Designing a nanobody against a DUF4864 protein

How do you grip a surface where greasy side chains lie among charged ones? Burying hydrocarbon pays, but burying a polar group without a partner costs. A site formed by helices and strands of a DUF4864 domain-containing protein from Rhodobacterales poses this problem.

The target: MRNLISARAFSLVVALALAGPAAAQQAEIAETIQRQMDAFLAEDEGAAFGFASPGIQGLFGTPENFGRMVRDGYPMVWSPGDVRFGKLAERGGLWVQNVYVSDAAGAPHLLEYTMEQIDGRWCIAGVRILEMPEAAV

The starting nanobody, which has no reliably modelled pose: QVQLQESGGGLVQPGGSLRLSCAASGSLSRDNFIGWYRQVPGKERELVATILGNGNAIFADSARGRFTISRGNAKNTVYLQMNNLKPEDTAVYYCWSGEWFFFSSSTWGQGTQVTVSS

Backbone model:
Amino acid sequence: MRNLISARAFSLVVALALAGPAAAQQAEIAETIQRQMDAFLAEDEGAAFGFASPGIQGLFGTPENFGRMVRDGYPMVWSPGDVRFGKLAERGGLWVQNVYVSDAAGAPHLLEYTMEQIDGRWCIAGVRILEMPEAAV
Amino acid sequence: QVQLQESGGGLVQPGGSLRLSCAASGSLSRDNFIGWYRQVPGKERELVATILGNGNAIFADSARGRFTISRGNAKNTVYLQMNNLKPEDTAVYYCWSGEWFFFSSSTWGQGTQVTVSS
């Protein structure tokens, strides 16, 4: 009786301890990416543009140019289906988040989001399309 | 470090054509965004055209249908073909390149003047 209660209590304490700063950071990054995708689904290019880093905003100048870039170059971001967040890693002083997403036809894609934090706010600084591991034979 | 050099600017009459070239001294990644921006004095720089790593091109509304963008075979040169030029196209045209990991490390050329005047 006592050992089962102690093991269960210890497990719950360990689970809570695993929800520390690193887990909160990944949750904030994932939320930022999801909110931009939700803005694209709502056809709100202005909101979607607001999640882009100042560098991307300067490159495309307007929400309309940015939206056209995403629609033409990243159709799985423009109209995402299912979204799953994979590995988060730090590279070269930036954070890189793997994102698995299905497109409008249901085909799977793997994306690599480069994330930048400016004044405590997460921004999307880049997106790269990677080869899907299951697609490589 | 990449350095960019624009060429091909000049004076042309309305309806004319120019071809701008951007040569990189260094290695450009195939995944880089590379493109053309222009600036009229007293205004912000604006996008003209960008070529993506997958080869797709993005054009500003003012350029669509009149301009084309391409990379050379060696991938170290980007061309902007400008047709049916209008006085409103008069500006300094800048080549731009950035690595997708380090957008804050983007590189600009020195600019080339395009003047469309009768």

Every structure and binding effect here is computed, not measured. Numbering runs sequentially along each chain, without an antibody scheme. Each step mutates the template, meaning the best design so far.

1. Would N56S + F101W help or hurt the interaction? Help, the prediction says, and the pair enters the template. In the binder's CDR3, Trp101 rests against target Arg91, while Ser56 in CDR2 grazes target Asp72. With no dependable earlier pose and two simultaneous mutations, we cannot credit either one.

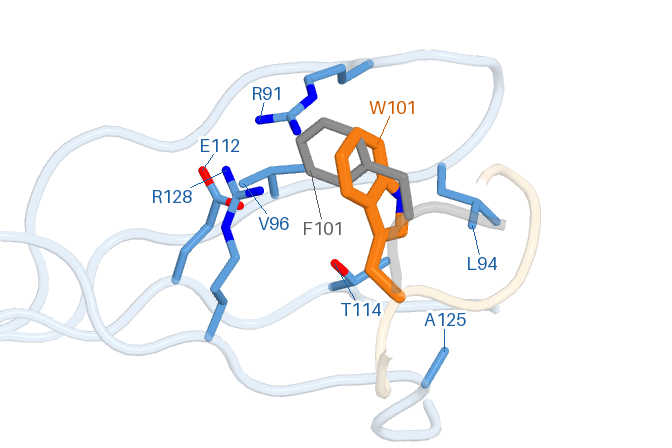
F101W near target Arg91, Leu94 and Thr114, with the old side chain gray, the new one orange and target residues blue. Throughout, dashed lines are the polar contacts of just the one model drawn; the text counts only contacts that most of the models share.

2. Does D31N + W100D strengthen the hold on the target? Yes, predicted binding improves, and both are kept. The binder's Trp100 leaves a largely hydrophobic patch, and Asp100 forms a salt bridge with target Arg128, which Asn31 in CDR1 no longer brushes. The pose shifts: binder Trp101 takes over target Phe66 and Met69, and binder Asn32 hydrogen-bonds to target Tyr74. Plausibly, this arrangement serves both the greasy and the charged surface.

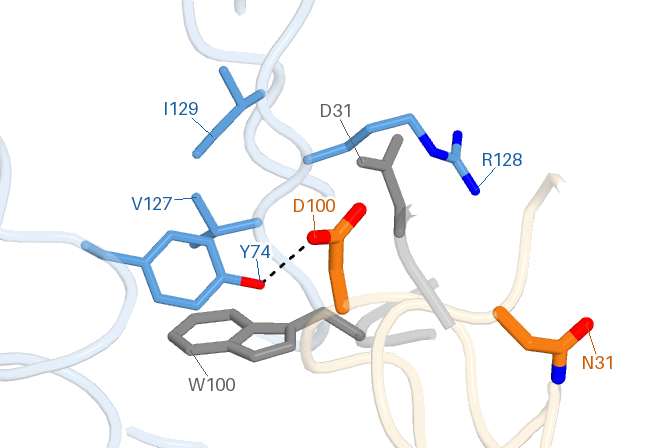
D31N + W100D near target Tyr74 and Arg128, with the old binder laid onto the new pose.

3. What's the likely effect of I58T? A large loss in binding. Ile58 in CDR2 lies against target Arg68 and Met69, whereas the smaller, polar threonine only skims them and Asn65. The binder's Asn32 also loses its hydrogen bond. This spot appears to need hydrocarbon bulk, and isoleucine stays.

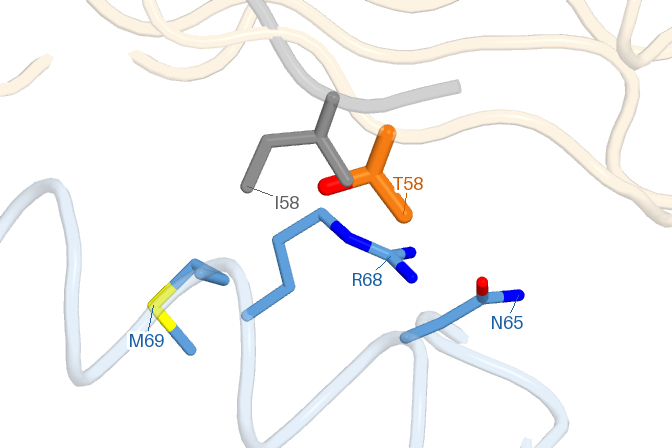
I58T beside target Asn65, Arg68 and Met69.

4. Would F103Y help or hurt? Neither, really, by prediction, so the template stands. In CDR3, Phe103 leans on target Gly55 and Leu59, while tyrosine makes only glancing contact with target Ile56 and Ala125. That lost packing seems to cost little in this template.

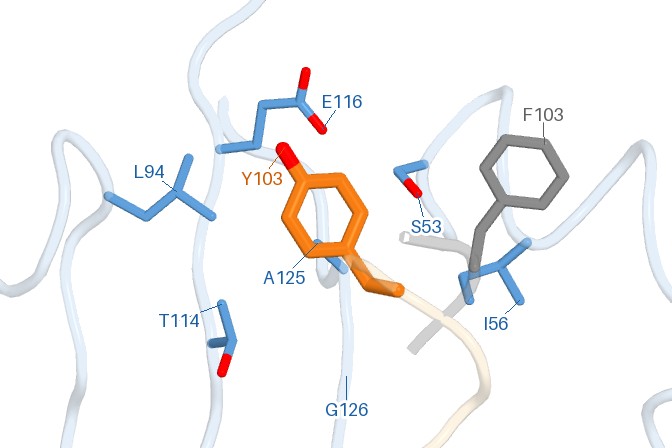
F103Y near target Ile56, Leu94 and Ala125.

5. Does N32I tighten the grip? No, modelled binding gets weaker, and asparagine remains. In CDR1, its amide hydrogen-bonds to target Tyr74. Isoleucine's side chain cannot do that and finds no lasting contact in exchange, which may account for the loss.

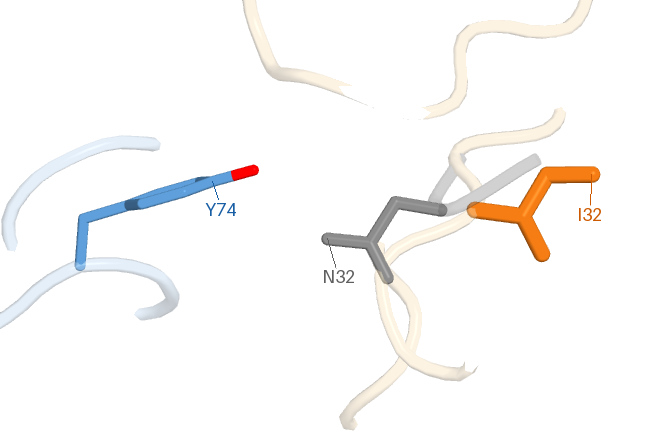
N32I beside target Tyr74.

6. What should we expect from S56D? Likely a loss in binding, so serine stays. The binder's Ser56 sits against target Asp72, and an aspartate there brings two negative charges together. Repulsion is the natural reading. Binder Leu52 and Ile58 gain packing on target Met69 and Phe60 respectively, but the Asn32 hydrogen bond goes.

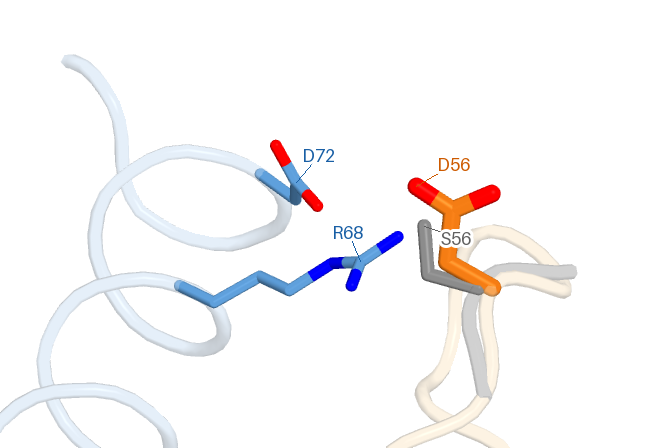
S56D near target Arg68 and Asp72, with the old binder laid onto the new pose.

7. Would F33D + F102S help or hurt? Hurt, in the model, and both are dropped. Phe33 in CDR1 covers target Phe60, Met69 and Tyr74, but aspartate merely brushes Tyr74. In CDR3, serine loosens the contact Phe102 has with target Ala125 and Gly126. Binder Leu47 and Leu52 pick up Phe60 and Met69, apparently without making up for two missing rings and a lost Asn32 bond.

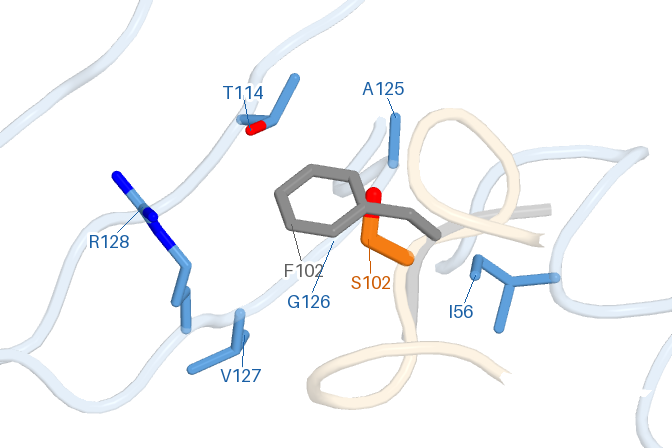
F102S near target Thr114, Ala125 and Gly126.

8. Does F103Q strengthen binding? No, it is predicted to stay roughly where it was, and the template is unchanged. Glutamine keeps the ring's contact with target Gly55 and gives up target Leu59. At this stage, the binder seems to depend little on position 103.

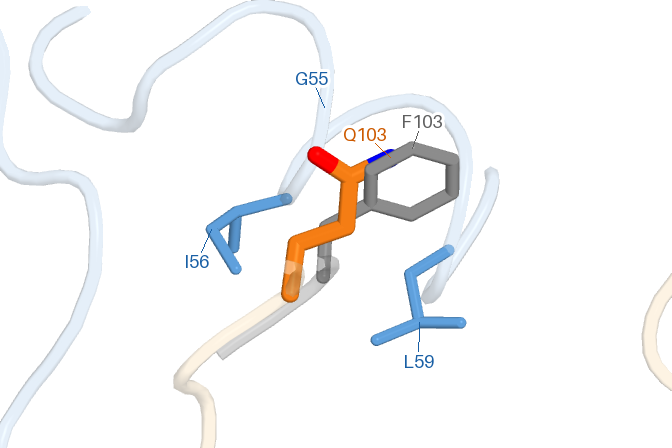
F103Q near target Gly55, Ile56 and Leu59.

9. What's the likely effect of F59L? A gain in binding, and we carry it forward. In CDR2, Phe59 only grazes target Asn65 and Arg68, whereas the binder's new Leu59 hydrogen-bonds to Arg68 through its backbone. That bond needs no particular side chain, so leucine may act indirectly, by letting the loop settle. The binder's Asn32 loses its bond to target Tyr74, which is evidently dispensable here.

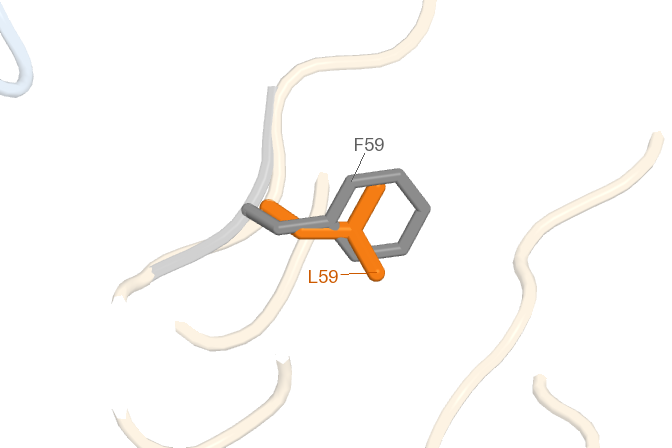
F59L, with no target residue close enough to be drawn.

10. Would F103N help or hurt? The prediction is that it hurts, so phenylalanine stays. In the current template, binder Phe103 contacts target Gly55, Ile56 and Leu59 and shares a backbone hydrogen bond with Ala125. Short, polar asparagine keeps none of this. Contacts shift along CDR3 too, with Asp100 releasing target Tyr74. The ring may now help position the loop.

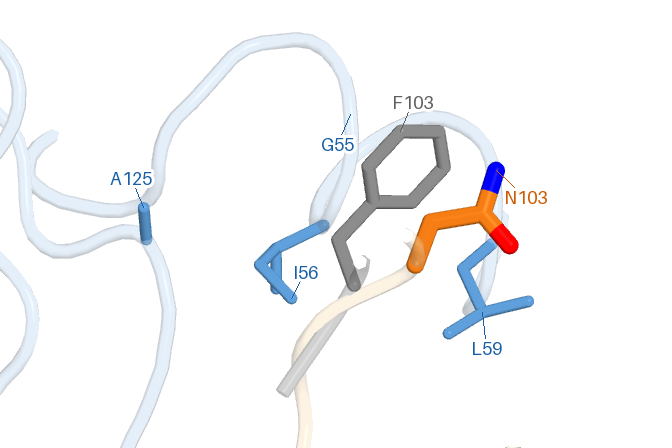
F103N near target Gly55, Ile56, Leu59 and Ala125.

11. Does N31R + F103M improve the hold? No, computed binding weakens, and neither is kept. The binder's Arg31 packs against target Ile129, which asparagine only skims. Methionine, however, retains just target Gly55 and loses the backbone bond to Ala125. A flexible chain may substitute poorly for a flat ring, though the paired mutations leave the cause open.

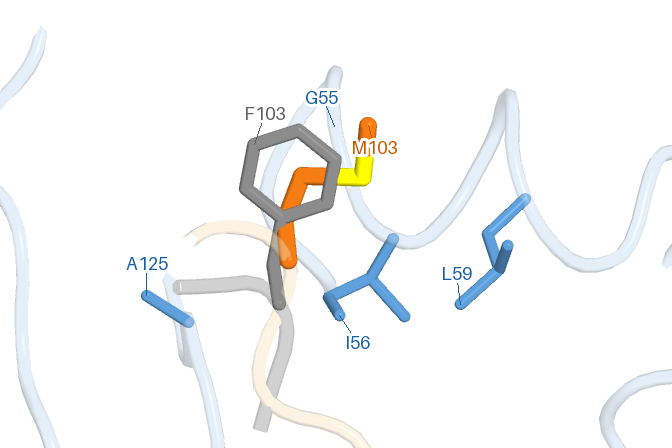
F103M near target Gly55, Ile56, Leu59 and Ala125.

12. What are W96V + D100F likely to do? Weaken binding sharply, so the template stands. In CDR3, valine loses the contact Trp96 makes with target Leu59. Phe100 gives up aspartate's hydrogen bond to target Tyr74 and its contact with Arg128, settling on Phe60, Met69 and Tyr74, while binder Phe33 loses those same three partners. The new ring seems to displace an existing one.

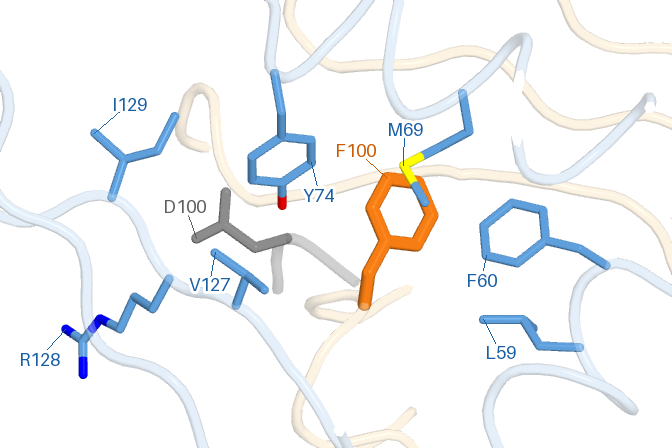
D100F among target Phe60, Met69, Tyr74 and Arg128.

13. Would F33I + S106H help or hurt? Hurt badly, according to the model, and both are discarded. The binder's Ile33 is hydrophobic, yet of the ring's three target partners it keeps only a faint touch on Tyr74. His106 in CDR3 loses serine's slight contact with target Leu59, and binder Glu99 loses its salt bridge to target Arg128. Suspicion falls on the missing Phe33, but no step mutates it alone.

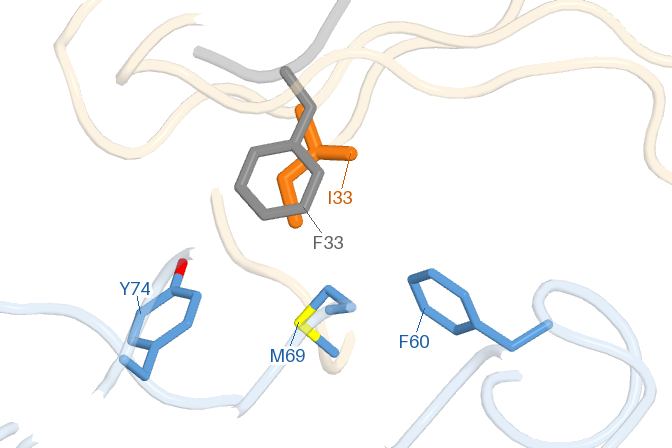
F33I beside target Phe60, Met69 and Tyr74.

14. Does F102N strengthen the interaction? Yes, binding is predicted to improve, and asparagine joins the template. The binder's Phe102 lies against target Thr114, Gly126 and Arg128, while asparagine hydrogen-bonds to Thr114. Its neighbour Trp101 gains a backbone bond with target Val127. A compact amide may let CDR3 align with the strand, outweighing a new approach of binder Arg30 to the like-charged target Arg128.

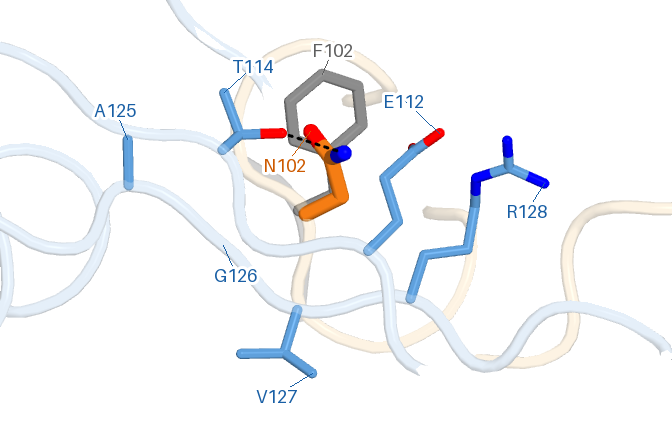
F102N near target Thr114, Gly126, Val127 and Arg128.

15. What's the likely effect of F103Y now? A gain in binding, and we keep it. Tyrosine preserves the packing on target Gly55, Ile56 and Leu59 and the backbone bond with Ala125. Binder Asn102 now rests on target Arg128, and binder Arg30 no longer crowds that charge. The hydroxyl has no evident partner, so the benefit may be indirect. The same mutation is neutral in step 4, which shows how much context matters.

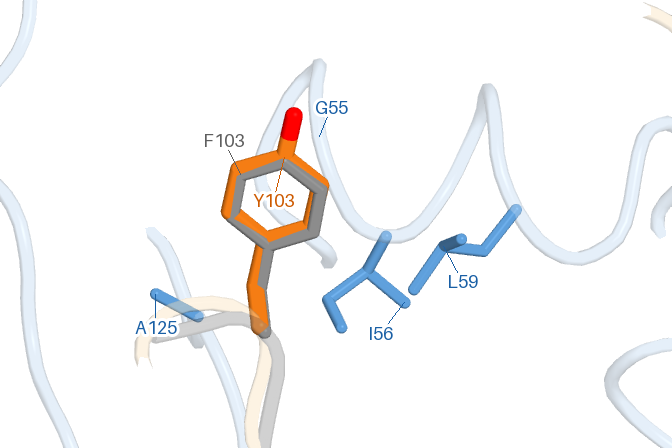
F103Y near target Gly55, Ile56, Leu59 and Ala125.

16. Would S104T + S106A help or hurt? Hurt, by prediction, so both CDR3 serines stay. Threonine's extra methyl group accompanies firmer contact with target Leu94, while alanine loses a light touch on target Leu59. Binder Asn102 moves from target Arg128 to Gly126. These small exchanges do not clearly explain the decline.

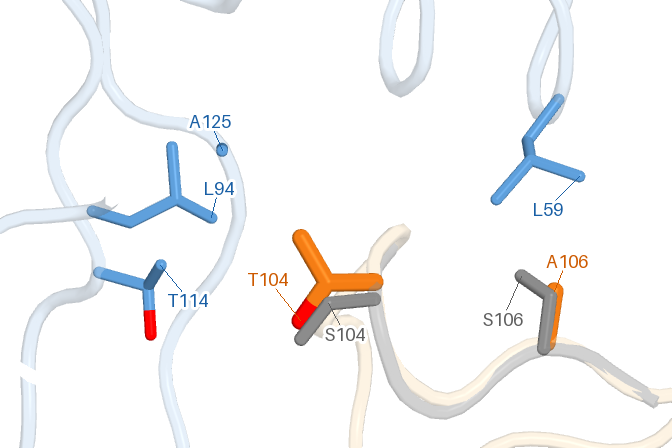
S104T + S106A near target Leu59, Leu94, Thr114 and Ala125.

The best design is the template from step 15, with a confidently modelled interface and far better predicted binding than the start. It carries D31N + N56S + F59L + W100D + F101W + F102N + F103Y.

Its sequence: QVQLQESGGGLVQPGGSLRLSCAASGSLSRNNFIGWYRQVPGKERELVATILGNGSAILADSARGRFTISRGNAKNTVYLQMNNLKPEDTAVYYCWSGEDWNYSSSTWGQGTQVTVSS

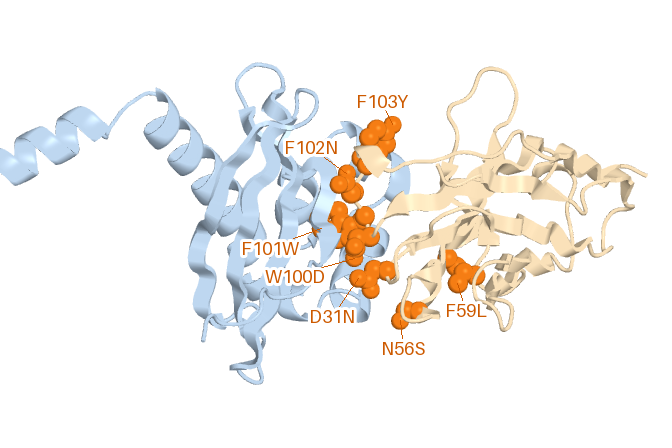
The final complex, with the target pale blue, the binder pale orange and side chains that differ from the start as orange spheres.

So what does this target want? The predictions favor large hydrophobic side chains over its greasy centre. Binder Trp101 reaches target Ile56, Phe60, Phe66, Met69 and Val127, while binder Phe33 and Ile58 also cover Met69. Binder Tyr103 and Trp96 rest on target Leu59, joined by framework Tyr37 and Trp108.

At the edges, they favor polar partners: binder Glu99 and Asp100 beside target Arg128 and Tyr74, Asn102 bonded to target Thr114, and the backbone at binder positions 101 and 103 paired with target Val127 and Ala125.

They argue against a negative charge facing target Asp72, a small polar residue at binder position 58, isoleucine at 32 and, once CDR3 pairs with the strand, asparagine at 103. Less certainly, since the mutations come in pairs, they discourage removing the rings at binder positions 33 and 96 or adding one at 100.